Substitutions at a nanobody's interface with a DUF4440 protein

The starting design was a nanobody that sat against a DUF4440 domain-containing protein from Bacillales, mainly through its CDR3 loop. All structures and effects on binding described here were computed rather than measured.

Target sequence: MTFHFNEAVNDVEDKQLEEHILLLEKQVMEYDYQKLSSLLAEDFREFGNSGTKYTKQDQLDSVINKNSPKHNNRFSVTEFKVNMLSPDVVLATYKTLRERDLKQSLRSSIWQNNGERWQMTFHQGTPTS

Starting nanobody: QVQLVESGGGLVQAGGSLRLSCAASGFTFSDDNNHWYRQAPGKEREWVAAIYTIDGSTHYADSVKGRFTISRDNAKNTVYLQMNSLKPEDTAVYYCNVITEDGLLKFYDYWGQGTQVTVSA

The two are predicted to dock like this:
Amino acid sequence: MTFHFNEAVNDVEDKQLEEHILLLEKQVMEYDYQKLSSLLAEDFREFGNSGTKYTKQDQLDSVINKNSPKHNNRFSVTEFKVNMLSPDVVLATYKTLRERDLKQSLRSSIWQNNGERWQMTFHQGTPTS
Amino acid sequence: QVQLVESGGGLVQAGGSLRLSCAASGFTFSDDNNHWYRQAPGKEREWVAAIYTIDGSTHYADSVKGRFTISRDNAKNTVYLQMNSLKPEDTAVYYCNVITEDGLLKFYDYWGQGTQVTVSA
């Protein structure tokens, strides 16, 4: 006898995962070295607007740069969605508004669970009008 | 190395005009928003004007609307502030500013050293 899978429990878990990943995305944007070091995978990569490829170390270096806009660079996040690509891998997509000067971007991230925690393995932003 | 260098300040009588320039080296203005700020003696630094690259729009503090015009020349990698009908209240050090962005955490907040504008009665 085959029972229906419990779709209501899966929906709650998906929403909880989405809220958790959103929290982690916001923590990446806090420019806190220790949090960032924990949240980025060792093989993290980002493709920049210029076509430059960035590593985890590149991101950690950005946080300690004297010209880093730690408290002057706040973002509003909207349209946040998580798609589960596998039990341990999610795609996050969202829009950011940089509050200081209203610059907007569409963003995508890949998060992977390594058995202990979720870490970002990939990010790419696309500026919009 | 990245630098912003302001020029064009000086002493001018009330009602006069000055044009400030902000030349960038070590990077190219492309998709970045440019700002002018000013700081009068004993006061907090205040925002004056912005030009947004995405739509070319310009924005001004109420105290300078109709008198100041911000513009950008991408070929010269330079931002300008045309200041007309200057008042003694406009006396300040003027700073240009850009936040560059190339990735999620690749933001850098660059400031020039400033140029003095003094408006005499």

Numbering runs sequentially along each chain, and every substitution is in the nanobody. In CDR3, Glu101 formed salt bridges with target Arg98, Lys103 and Arg107, while Asp102 hydrogen-bonded to target Asn49, Ser50 and Tyr54. Binder Leu104, Leu105 and Phe107 covered a largely nonpolar surface including target Met29, Tyr31 and Phe75. Each mutant was built on and compared with the parent, meaning the best design so far.

I54Y/L104I/K106Q left predicted affinity about the same and was not kept. In CDR2, the tyrosine touched target Ser129 but lost Thr128. In CDR3, Ile104 retained the backbone hydrogen bond to target Glu46, and Gln106 traded bonds with target Asp58 and Ser62 for Gln59. The changes may have been individually mild or may have offset one another.

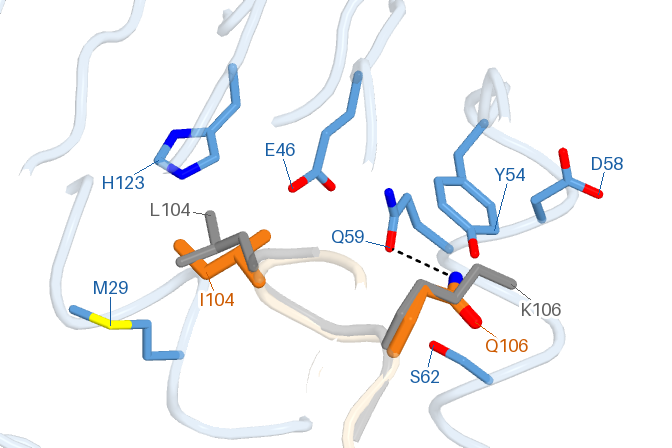
L104I and K106Q, with old side chains gray, new ones orange and target residues, including Met29, Glu46 and Gln59, blue. The close-ups each come from a single predicted structure, whose polar contacts are dashed; the description keeps to bonds found in a majority of the models.

With D31L/H35K/Y110R, predicted affinity decreased. The parent's CDR1 residues Asp31 and His35 had only grazed target Lys103 and Asp101, while CDR3 Tyr110 lay against target Asn67. The mutant could not be placed reliably, so its contacts are unknown, but added positive charge may have suited this basic surface poorly.

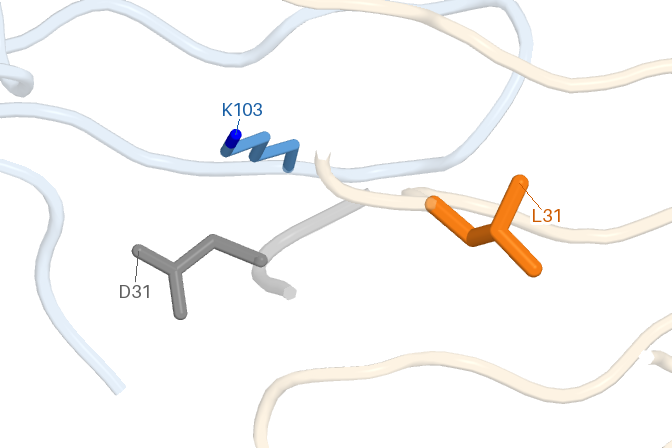
D31L overlaid on the parent's pose, beside target Lys103.

K106I/Y108T lowered predicted affinity. Both original CDR3 side chains had hydrogen-bonded to target Ser62, and the tyrosine also rested on target Asn65 and Asn67. No dependable pose emerged. Plausibly, isoleucine's lack of a polar group and threonine's shorter reach cost those interactions.

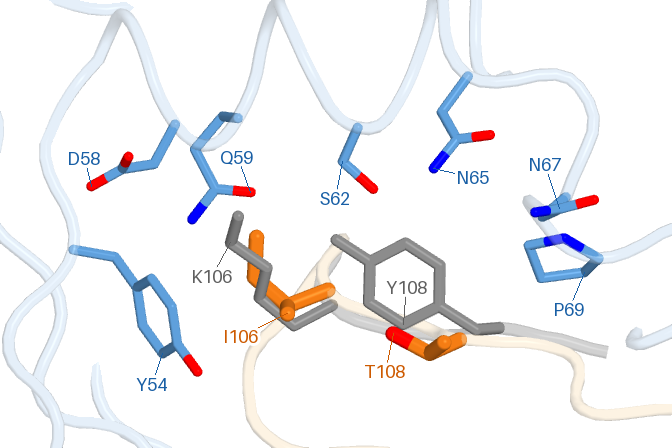
K106I and Y108T near target Asp58, Ser62, Asn65 and Asn67.

Predicted affinity was lower for N33L/L104N. Asn33 in CDR1 had hydrogen-bonded to target Asp101, which a leucine side chain cannot do. Binder Leu104 had nestled among target Val28, Met29 and Met120, an unpromising setting for a polar amide. Either mismatch could have mattered, though the mutant's placement was uncertain.

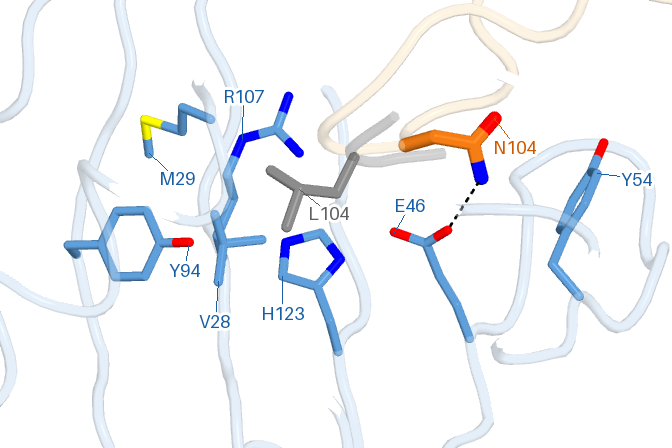
L104N among target Val28, Met29, Glu46 and His123.

L105Q/Y108L decreased predicted affinity sharply. Binder Leu105 had packed against target Val28, Tyr31 and Leu36, so glutamine probably disrupted a hydrophobic patch. Leucine at 108 also removed the hydroxyl available to target Ser62. The new contacts could not be modelled confidently, and the two effects were not separable.

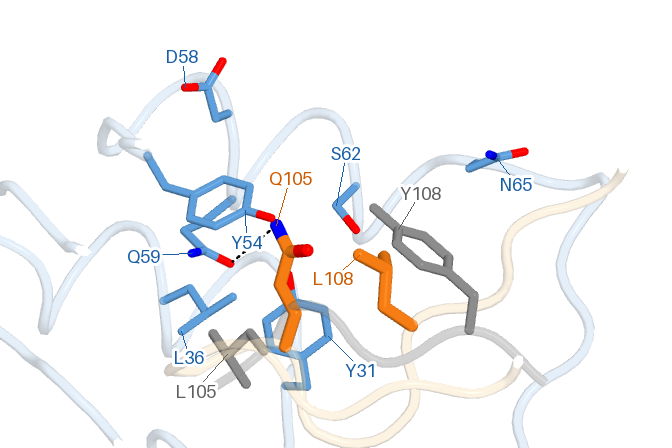
L105Q and Y108L with target Tyr31, Leu36, Gln59 and Ser62.

For E101I/Y110F, predicted affinity was far lower. There was no reliable pose, but isoleucine could not have reproduced the salt bridges from binder Glu101 to the target's basic cluster. That seemed a likelier cause than removing the hydroxyl from binder Tyr110, beside target Asn67.

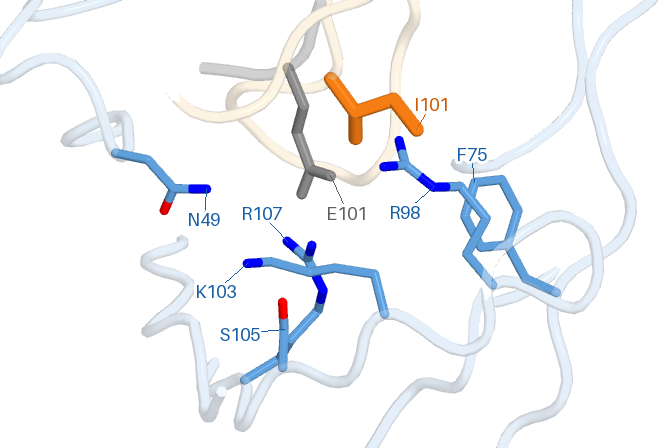
E101I facing target Arg98, Lys103 and Arg107.

N33H/F107Y increased predicted affinity and became the parent. Binder His33 packed against target Asp101 and Lys103 in place of the asparagine's hydrogen bond. Tyr107 in CDR3 stayed on target Pro69, Phe75 and Arg98, exchanging Tyr31 and Asn73 for Arg74. Framework Tyr37 gained a hydrogen bond to target Arg100, although binder Glu101 lost its bridge to Lys103. Either new ring may have improved the fit.

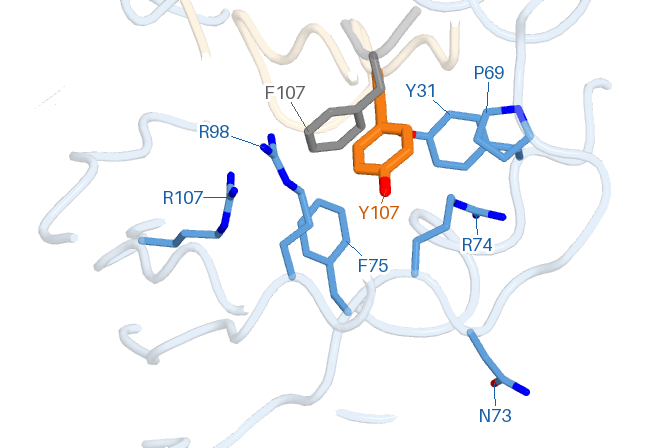
F107Y surrounded by target Pro69, Arg74, Phe75 and Arg98.

H33N/K106Q/Y108D gave lower predicted affinity than this new parent. Back as asparagine, binder residue 33 scarcely reached target Asp101 and Lys103, while Gln106 bonded to target Asp58 and Gln59. Binder Asp108 found a salt bridge with target Lys70 but abandoned Ser62, Asn65 and Asn67. The new charge pair apparently did not repay the lost packing.

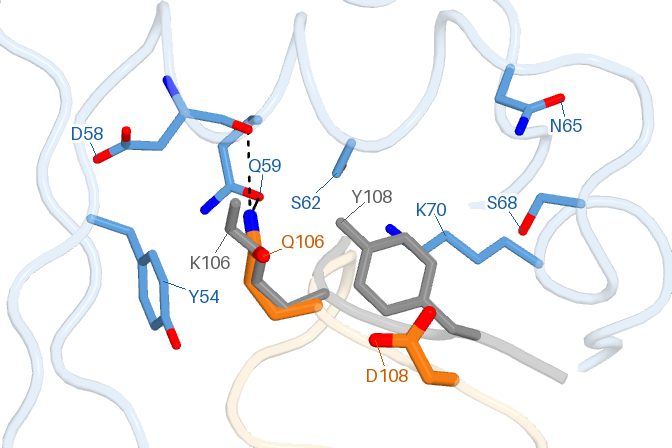
K106Q and Y108D near target Asp58, Gln59, Ser62 and Lys70.

Predicted affinity decreased greatly with I54D/D102R/Y107K. Binder Ile54 had touched target Pro127 and Ser129, Asp102 had bonded to the target's Asn49–Ser50 loop, and Tyr107 had lain against target Arg98. No convincing pose was found, but a bulky arginine probably could not replace aspartate's hydrogen bonds, and lysine may have been repelled by Arg98.

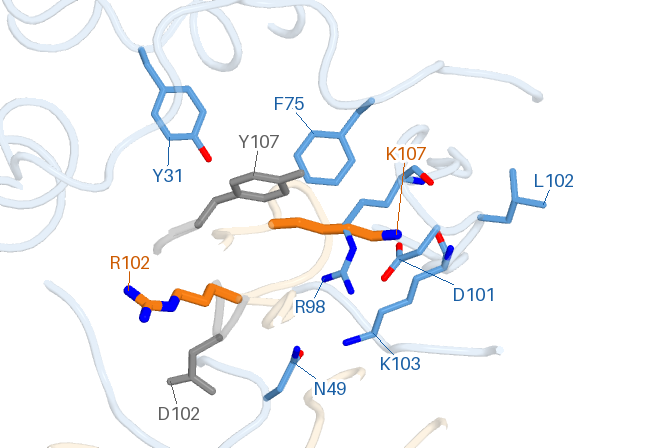
Y107K and D102R overlaid on the parent's pose, with target Asn49, Phe75 and Arg98.

K106N/Y110Q left predicted affinity essentially unchanged, so the parent stayed. Binder Asn106 still touched target Tyr54 and hydrogen-bonded to Ser62, with Gln59 replacing Asp58 as a partner. Binder Gln110 made no lasting contact. This suggested that neither the charge at 106 nor the ring at 110 was essential.

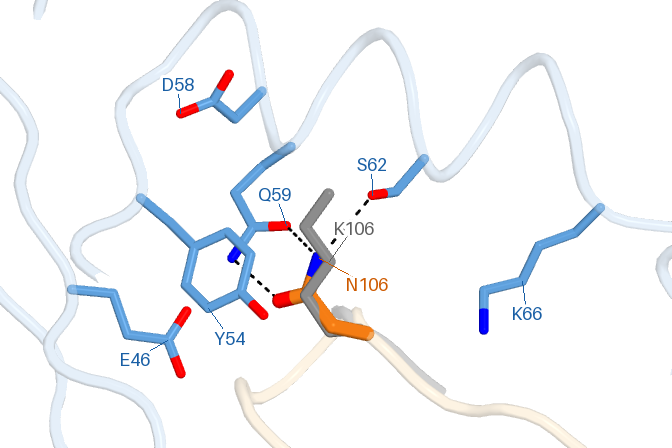
K106N beside target Tyr54, Asp58, Gln59 and Ser62.

Predicted affinity was higher with D31L/I99V/K106Q, which was carried forward. Leu31 gave CDR1 a new contact with target Ser50, and Val99 in CDR3 stayed against target Arg98 and Arg100. Binder Gln106 hydrogen-bonded to target Gln59 and Ser62, while Glu101 recovered its bridge to target Lys103. D31L and K106Q had both appeared in discarded mutants, so their value may have depended on the accompanying substitutions.

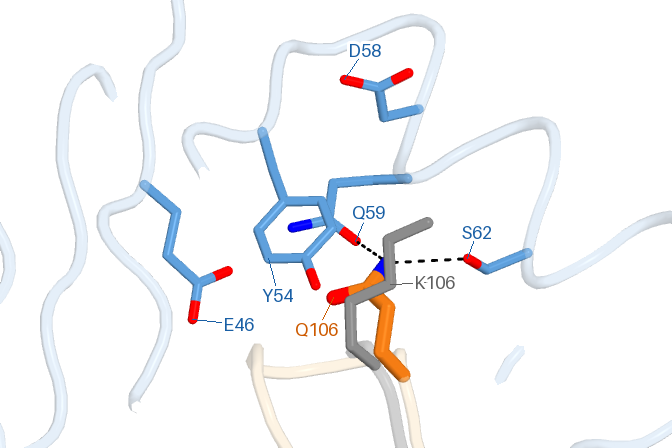
K106Q with target Tyr54, Gln59 and Ser62.

F29L/T58P/V99L increased predicted affinity and took over as parent. Binder Leu99 kept the packing against target Arg98 and Arg100 and added a backbone hydrogen bond to Arg98. Binder His33 also bonded to the backbone of target Asp101. Positions 29 in CDR1 and 58 in CDR2 had no persistent target contact before or after, so any contribution from them was presumably indirect.

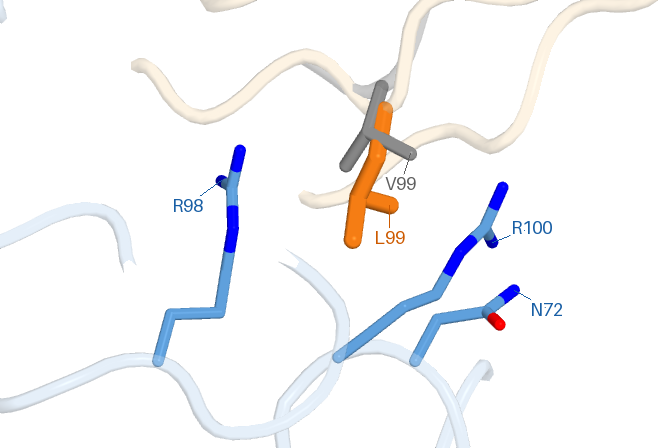
V99L next to target Asn72, Arg98 and Arg100.

With D32E/D102E, predicted affinity was lower. In CDR1, Glu32 kept the aspartate's salt bridge to target Lys103 but lost Arg98. Binder Glu102 still bonded to target Ser50 and Tyr54, but its side chain no longer engaged the backbone of Asn49 and Ser50. Since charge was preserved, side-chain length probably mattered at one or both sites.

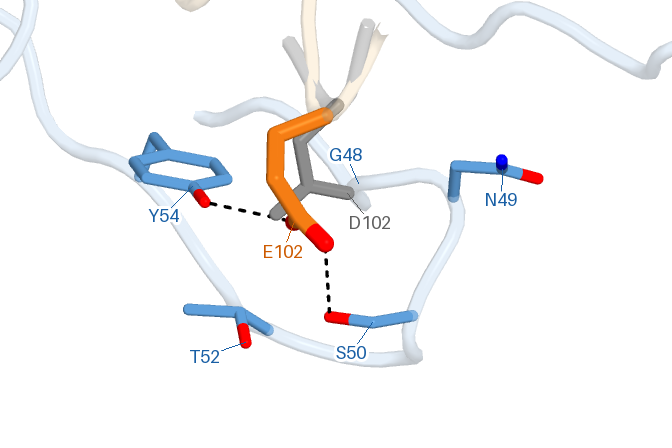
D102E against target Gly48, Asn49, Ser50 and Tyr54.

H33K/G103N produced a large decrease in predicted affinity. Binder Lys33 kept the bond to target Asp101's backbone but lost the histidine's packing there. In CDR3, Asn103 reached target Tyr54 and Gln59, where glycine had made little contact. However, binder Asp102 lost its backbone pairing with target Asn49, and Leu104 left target Met29, hinting that the added side chain distorted the loop.

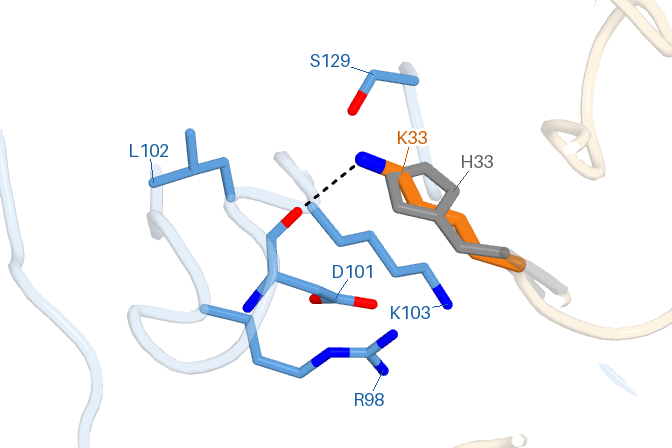
H33K near target Arg98, Asp101 and Lys103.

G56D/T100Y had higher predicted affinity and was kept. Position 56 in CDR2 made no stable target contact with either side chain, and position 100 in CDR3 went from brushing target Arg98 to brushing Ser50. These contacts did not explain the gain.

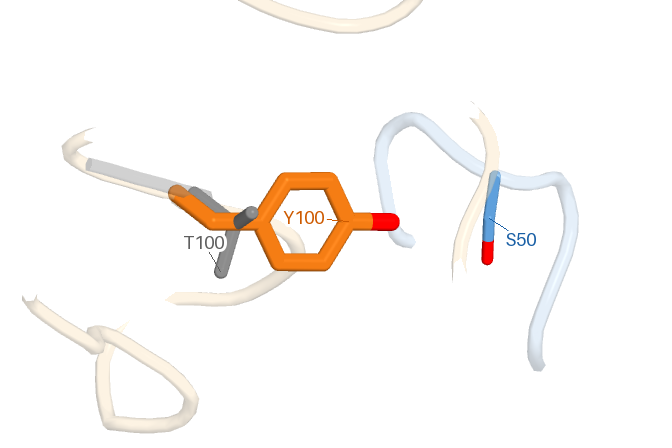
T100Y beside target Ser50.

Predicted affinity was much lower for L99R/E101D. Binder Leu99 had lain against target Arg98 and Arg100, where another arginine would probably be repelled. At binder position 101, aspartate may have been too short to span target Arg98, Lys103 and Arg107. Without a trustworthy pose, both explanations remained tentative.

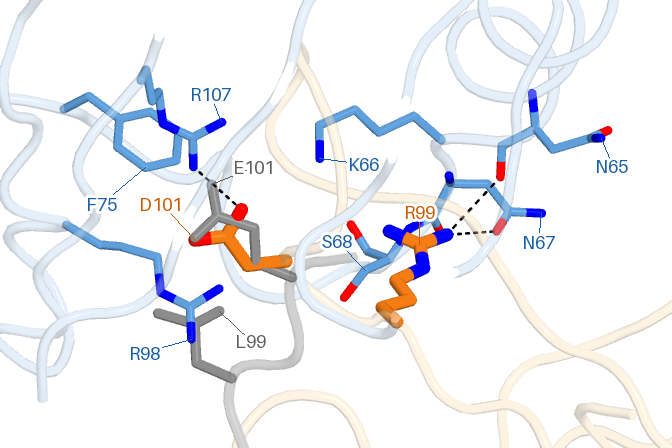
E101D and L99R with target Asn67, Phe75, Arg98 and Arg107.

The best design overall was the G56D/T100Y mutant, which carried F29L/D31L/N33H/G56D/T58P/I99L/T100Y/K106Q/F107Y relative to the start. Its predicted affinity was far higher than the starting design's, and its interface was modelled with confidence.

Final nanobody: QVQLVESGGGLVQAGGSLRLSCAASGFTLSLDHNHWYRQAPGKEREWVAAIYTIDDSPHYADSVKGRFTISRDNAKNTVYLQMNSLKPEDTAVYYCNVLYEDGLLQYYDYWGQGTQVTVSA

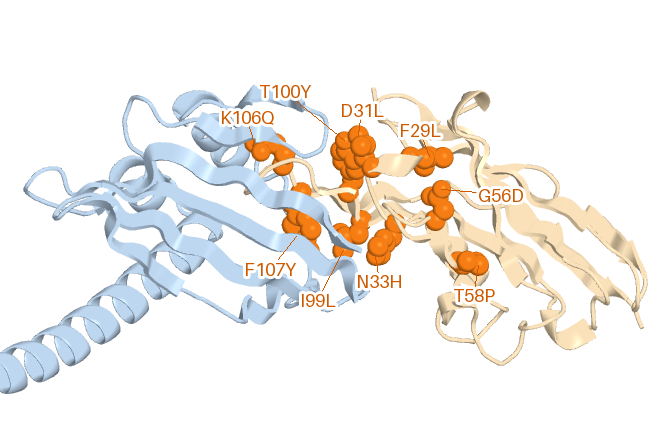
The final complex, with the target pale blue, the nanobody pale orange and side chains that differ from the start as orange spheres.

Against this target, the predictions favored a CDR3 combining well-placed acids with hydrophobic packing. Binder Glu101, supported by Asp32 in CDR1, met the target's basic cluster, and Asp102 gripped the target's Asn49–Ser50 loop, with glycine next to it at 103. Aliphatic side chains suited binder positions 99, 104 and 105, and an aromatic ring suited 107. Position 106 accepted lysine, glutamine or asparagine, all hydrogen-bond donors. The favored designs also had histidine at 33 and kept tyrosine at 108.

The predictions disfavored mutants that put positive charge at binder positions 33, 99, 102 or 107, made 104 or 105 polar, resized the key acids or replaced Gly103. Because every mutant combined substitutions, these preferences are inferences from the overall pattern, not effects isolated at single positions.